# Shaping a nanobody against a Bosea phasin

The target is a phasin protein from Bosea, possibly just one domain of it.

Target sequence: MDDTERLKICQQALGMILIEHDKALERLRRETSLYESARFSQSADAAAIATRALFQTSALSAQNALMRMHTARLAVTTAQAIMKADEVEACLLDSGYQCRSRPPARSSL

Starting nanobody, numbered sequentially along the chain: EVQLVESGGGVVQPGGSLRLSCVASRISFGLFAMAWYRQTPGNQRDWLATILYDGNSSYADSVKGRFTVSRDNAKNTVYLQMNSLRPEDTALYYCRDRVRDYWGQGTLVTVSS

The predicted pose of the binder on its target:
Amino acid sequence: MDDTERLKICQQALGMILIEHDKALERLRRETSLYESARFSQSADAAAIATRALFQTSALSAQNALMRMHTARLAVTTAQAIMKADEVEACLLDSGYQCRSRPPARSSL
Amino acid sequence: EVQLVESGGGVVQPGGSLRLSCVASRISFGLFAMAWYRQTPGNQRDWLATILYDGNSSYADSVKGRFTVSRDNAKNTVYLQMNSLRPEDTALYYCRDRVRDYWGQGTLVTVSS
């Protein structure tokens, strides 16, 4: 697997996790509103208990997506660093002197 | 450093449509995950839609079916087509690069009679 393909795979994985995180936060916000409304109903019945449990589950789901998002961002950053290091190595092996001043116009494919 | 500039906001009547643009400059890796948010005074920014480089997209339930996100990778631009606008859609609209974690300065949309 070359550096370009590795970076693309990491970016795709991050993109899917970012969507999961966005949806988890939207659900959590909606359920927070429902919990606050149910709290004013003065009920300690099964419906109020279920609403509180759903809110807690959604909060955990959002935190899980956040942690996975941070891991995926690190993977992308690492893949970018590897790609840059390999580009510098290749340039030094090919010419020895020109990499320091090379313009950043290279196609990433 | 990425620069994101939103445009296309304005005043529109309920039931109307607007198309927002977000143009990115000073980028080195393309726009891999771009999102739209909106914010009303005193509230957190609400997520609306996300679009990936390949066009894969997802929407918040509150705007699904009315809003469409799209992109033109050659122009480094993301669009938000907003249809069937309602007064509750009045907000400051932001684009965000989710990978680099940059925000634009926003464009105001007002929906009122």

All the structures here are computer models, and every binding outcome is a prediction drawn from them rather than a measurement.

## CDR1 and its neighboring loops

The first variant makes three swaps in the binder's CDR1: F29Y, G30I and L31P. F29 rests against the target's Q80, while G30 and L31 have no lasting contact. The variant's predicted affinity is higher than that of the starting nanobody, so it becomes the working design. None of the new residues touches the target consistently, which leaves the gain unexplained by contacts. Losing a flexible glycine and adding a proline may stiffen the loop.

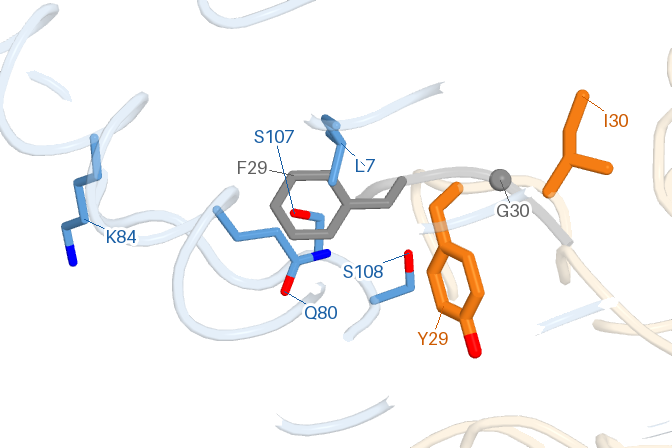
F29Y and G30I near the target's Q80 and K84, with old side chains in gray, new ones in orange and target residues in blue. Throughout, dashed lines are the polar contacts of just the one model drawn; the description keeps to bonds found in a majority of the models.

Next, Y29H is paired with L52M and N56L in CDR2. Y29 is free of the target, L52 lies against its G15, M16 and I19, and N56 grazes its M16. This variant is predicted to bind far less strongly than the working design and is set aside. It has no reliable modeled pose. Replacing the well-seated L52 with a more flexible methionine is a plausible cause, though the other swaps could contribute.

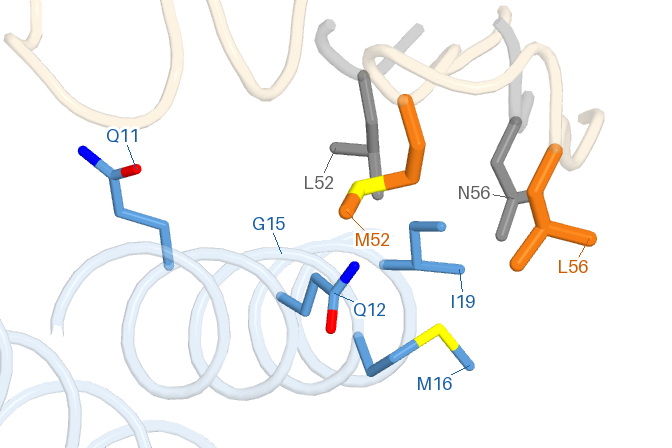
L52M and N56L beside the target's G15, M16 and I19.

S28H in CDR1 comes with R98T and V99R in CDR3. S28 makes no steady contact, and V99 has a backbone hydrogen bond to the target's R73. R98 is much busier, lying along the target's L18, hydrogen bonding to H21, forming a salt bridge with D22 and using its backbone to bond to R73. After these swaps, the binder is expected to hold on far more loosely, and no convincing complex emerges. Threonine probably lacks the reach and charge to replace R98, while R99 would add positive charge near the target's R73.

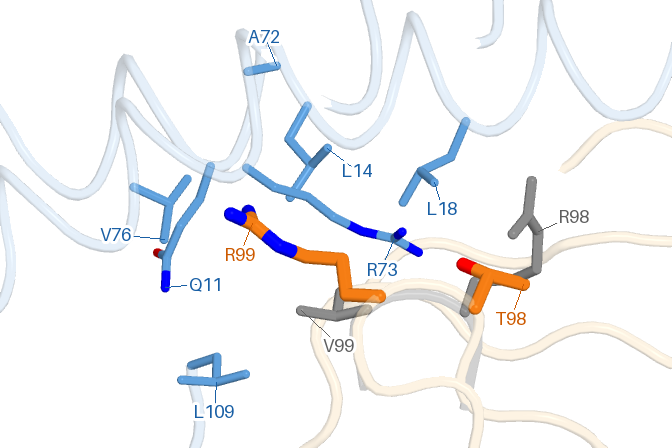
R98T and V99R, overlaid on the working design's pose, near the target's L14, L18 and R73.

Another variant combines Y29F, F32A and N56I. Of the old residues, Y29 has no steady partner, F32 leans on the target's Q11, and N56 brushes its M16. The set is likely detrimental to binding and is not kept. The binder's F29, I56 and Y53 now meet the target's Q80, M16 and Q11 respectively, but A32 reaches nothing. The gap left by so small a side chain may outweigh those additions.

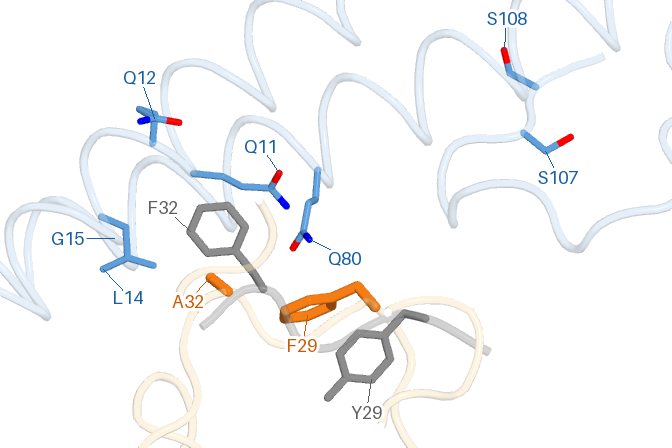
F32A and Y29F with the target's Q11, L14 and Q80.

## The helix face from Q11 to D22

Y29L and T50D change one binder residue that is clear of the target and one that is closely engaged. T50, in CDR2, sits against the target's I19 and hydrogen bonds to its D22. Predicted affinity is far lower than the working design's, and the variant cannot be placed with confidence. A likely reason is that aspartate puts a negative charge beside both the acidic D22 and the greasy I19.

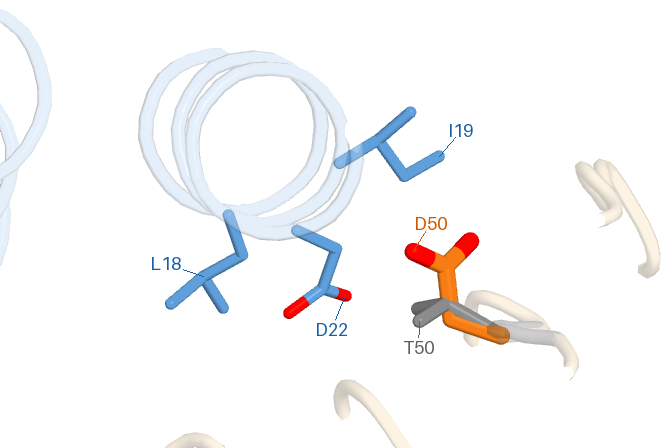
T50D, overlaid on the working design's pose, beside the target's L18, I19 and D22.

F32L is a single swap at the CDR1 position that contacts the target's Q11. The variant is computed to bind more strongly and becomes the working design. L32 keeps Q11 and also meets the target's L14. Leucine may fit this patch of helix more comfortably than a flat ring while still offering a hydrophobic surface.

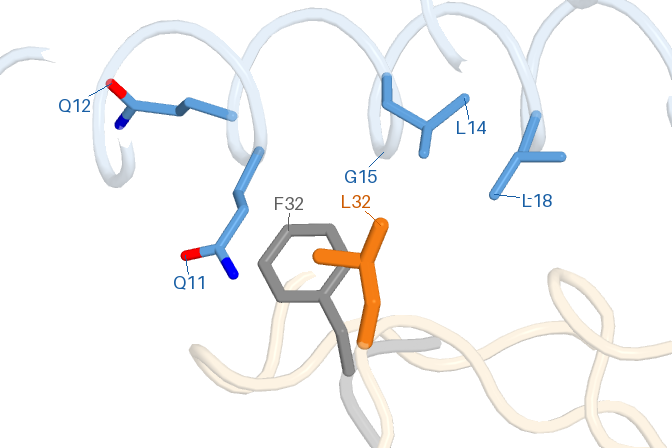
F32L against the target's Q11, L14 and G15.

T50R, Y59T and R98K follow. T50 engages the target's I19 and D22, Y59 in CDR2 has no regular contact, and R98 links to the target's L18, H21, D22 and R73. After these swaps, the modeled binder holds on far more loosely, with no dependable pose. Arginine may be too large for threonine's spot, and lysine keeps R98's charge without its broad, forked hydrogen-bonding group. Either could disturb the arrangement around the target's D22.

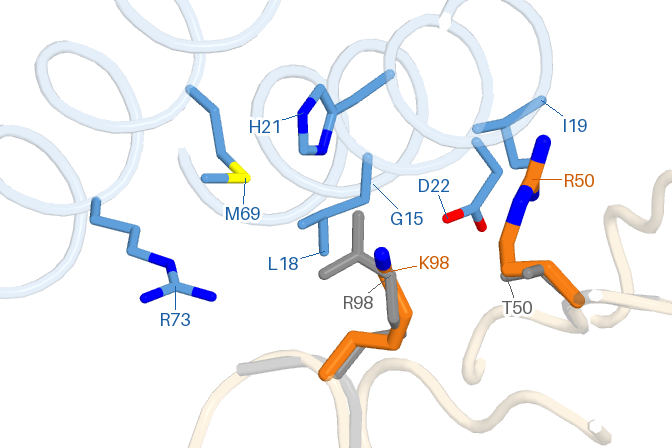
R98K and T50R, overlaid on the working design's pose, around the target's I19, H21 and D22.

## CDR2, CDR3 and the target's R73

Y53F removes a hydroxyl from a CDR2 residue that skims the target's K8 and Q12. Alongside it, V99D puts an acid where the binder's backbone bonds to the target's R73. The pair is likely beneficial for binding and joins the working design. F53 settles against the target's Q11 and Q12. D99 keeps the backbone bond and adds a salt bridge to R73, although R98 loses its own backbone bond there. Closer packing, charge pairing or both could account for the gain.

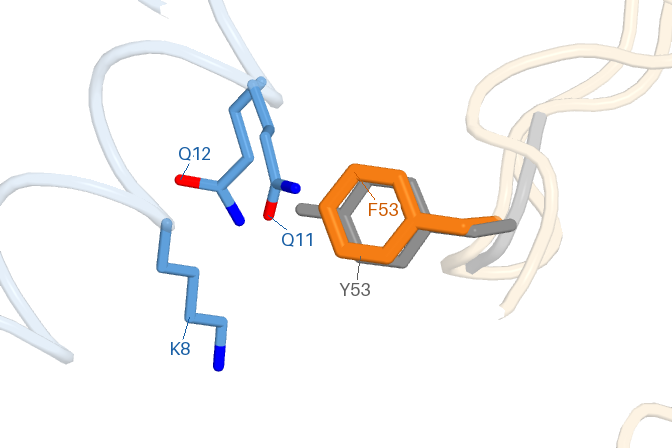
Y53F next to the target's K8, Q11 and Q12.

N56I and S57A in CDR2 arrive with R100Y in CDR3. None of the three old residues has a steady target contact in the working design. The variant's affinity is predicted to be far lower, so it is dropped. I56 only grazes the target's M16 and I19, and A57 and Y100 find no partner. Elsewhere, the binder's R98 stops packing against the target's D22, and D99 loses its salt bridge to R73, suggesting that CDR3 has shifted.

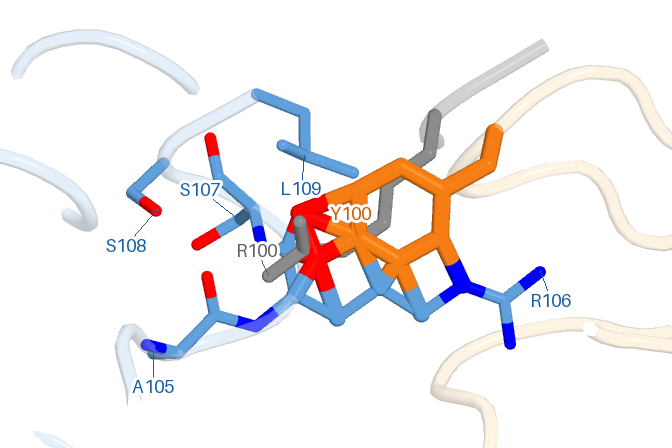
R100Y near the target's R106, S107 and S108.

R100Y is then tried alone, again replacing an arginine with no lasting hold on the target. In the model, this variant binds far less strongly than the working design. Y100 meets the target's R106, and R98 regains its backbone bond to R73, but D99's salt bridge disappears again. This swap is thus enough by itself for a large predicted loss. R100 may help position CDR3, a reminder that a residue can matter without touching the target.

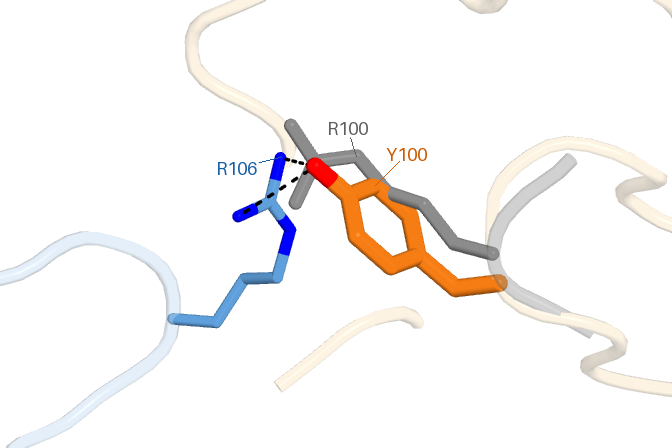
R100Y beside the target's R106.

L32F and D99V restore two original residues. L32 currently rests on the target's Q11 and L14, while D99 holds its R73 by a salt bridge and a backbone bond. After the pair of swaps, the binder is expected to grip far more loosely, so both are discarded. F32 touches the same two residues as leucine, but V99 only brushes the target's L14, L18 and R73. The binder's F53 comes away from Q11 and Q12, though R98 recovers its backbone bond to R73. The larger ring at 32 may alter how the loops sit, but its effect cannot be separated from that of D99V.

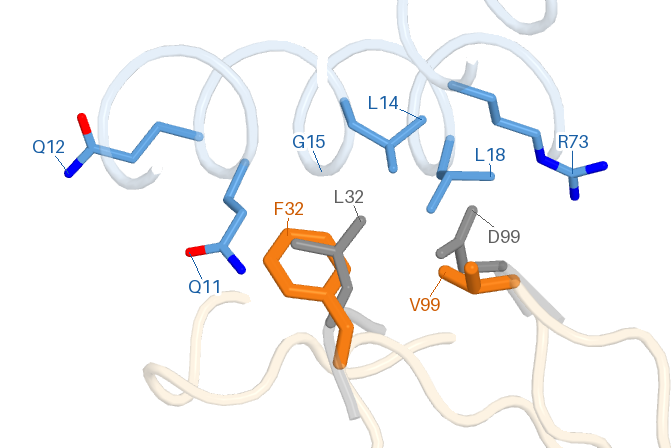
L32F and D99V with the target's Q11, L14, L18 and R73.

L52F, F53P and D99W all replace engaged residues. L52 covers the target's G15 and I19, F53 meets its Q11 and Q12, and D99 pairs with its R73. Together they are likely very detrimental to binding, and the model settles on no trustworthy pose. The two larger aromatics could crowd the interface, while proline could distort CDR2.

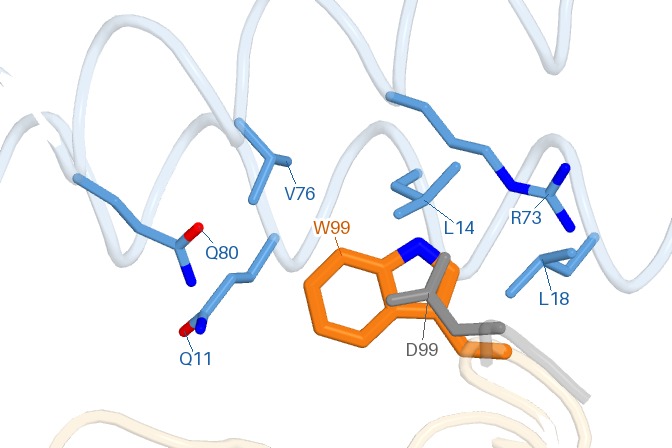
D99W near the target's L14, L18 and R73.

The next set is F53D, N56I and D99V. It replaces the ring against the target's Q11 and Q12, an asparagine with no steady contact, and the acid paired with the target's R73. Predicted affinity is higher, and this becomes the working design. D53 has no steady partner, I56 lies against the target's M16, and both V99 and R98 make backbone bonds to its R73. R98 packs less against the target's D22, and the binder's D61 sits close to the like-charged E26.

Hydrophobic contact with M16 may help, but N56I also appeared in two weaker variants, so it cannot take the credit alone. Evidently, neither the ring at 53 nor the salt bridge from 99 is essential in this combination.

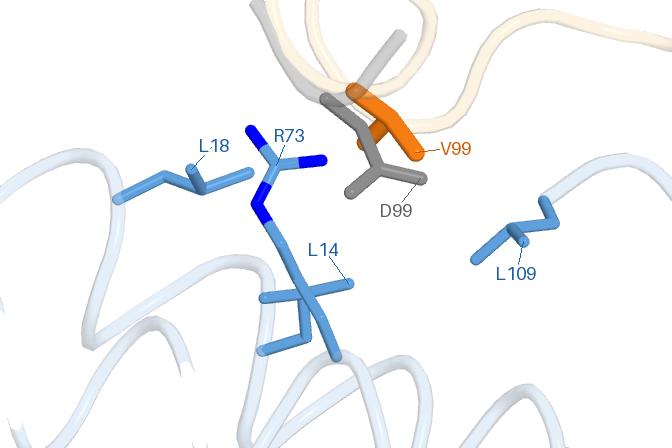
D99V near the target's L14, L18 and R73.

## Around the rim of the interface

Y29W enlarges a CDR1 side chain that has no steady contact. The variant is predicted to bind about as strongly as the working design, which stays as it is. W29 finds no partner either. The binder's D53 gains a salt bridge to the target's K8, while framework Q44 loses a hydrogen bond to the target's R29, and these changes may offset each other.

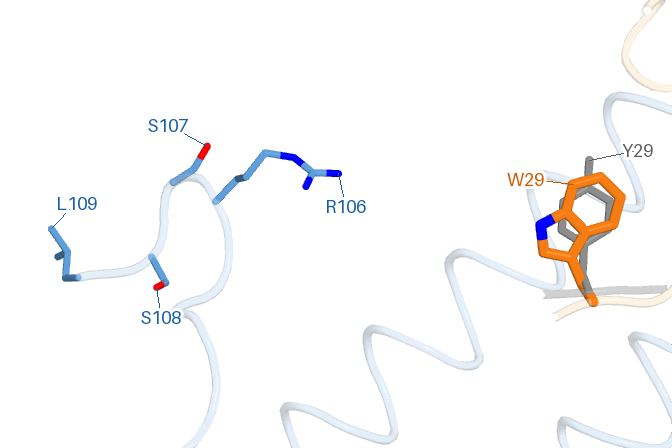
Y29W near the target's R106, S107, S108 and L109.

Y29F trims the hydroxyl from that same unengaged tyrosine. After this swap, the modeled binder holds on about as tightly, and Y29 is retained. F29 also stays clear of the target. This hints that the very first gain owed more to G30I or L31P, although the surrounding design has since changed.

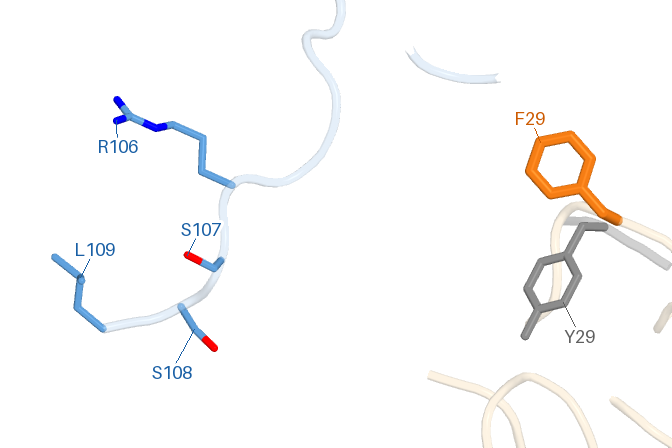
Y29F with the target's R106 through L109.

Y29Q, L32Q and V99Q introduce three glutamines. Y29 is unengaged, L32 lies on the target's Q11 and L14, and V99 bonds through its backbone to the target's R73. The combination is likely very harmful to binding and yields no credible pose. Losing the hydrophobic side chain beside the target's L14 is a reasonable suspect, though no swap is isolated here.

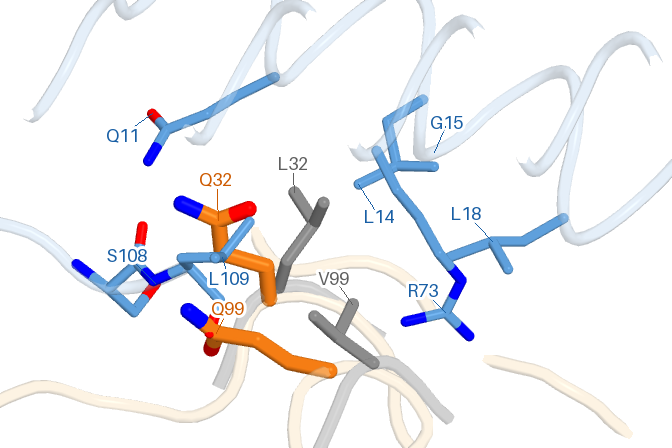
L32Q and V99Q, overlaid on the working design's pose, near the target's Q11, L14 and R73.

Y59H changes a CDR2 residue that just brushes the target's E26. Computed affinity is about the same, so the swap is not adopted. H59 makes no steady contact, suggesting that the tyrosine's light touch adds little.

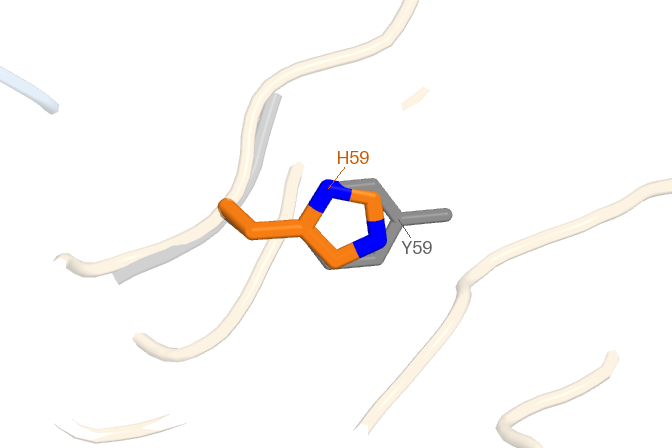
Y59H, with no target residue close enough to be drawn.

## What this target wants from a binder

The best design overall carries F29Y, G30I, L31P, F32L, Y53D and N56I. It is predicted to bind far better than the starting nanobody, with moderate confidence in the modeled interface.

Final sequence: EVQLVESGGGVVQPGGSLRLSCVASRISYIPLAMAWYRQTPGNQRDWLATILDDGISSYADSVKGRFTVSRDNAKNTVYLQMNSLRPEDTALYYCRDRVRDYWGQGTLVTVSS

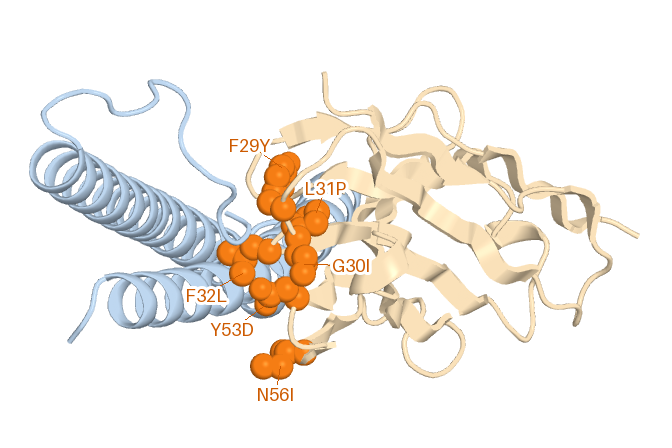
The whole final complex, with the target in pale blue, the binder in pale orange and side chains that differ from the start as orange spheres.

The predictions favor a binder anchored on the target's D22, with R98 supplying a salt bridge and T50 and W47 supplying hydrogen bonds. Keep arginine at 98, where it also engages the target's L18, H21 and R73, and a small, neutral hydroxyl side chain at 50. Every variant that changed either fared far worse, though always in company with other swaps.

Along the same helix, the models favor medium-sized hydrophobic side chains: L32 against the target's Q11 and L14, L52 over its G15 and I19, and I56 on its M16. F32L is the one predicted gain traced to a single swap. The binder's S58 adds contact with the target's I19, while Q44, R45 and D46 hold the target's R29 and D61 pairs with its R30, although these positions were never varied.

Position 99 can bond to the target's R73 through its backbone as either valine or aspartate, depending on the other swaps. Position 29 accepts tyrosine, phenylalanine or tryptophan, and 59 accepts tyrosine or histidine. The predictions argue most directly against replacing R100 with tyrosine and, more tentatively, against a charge at 50, a tiny or polar residue at 32, and a larger or more flexible one at 52.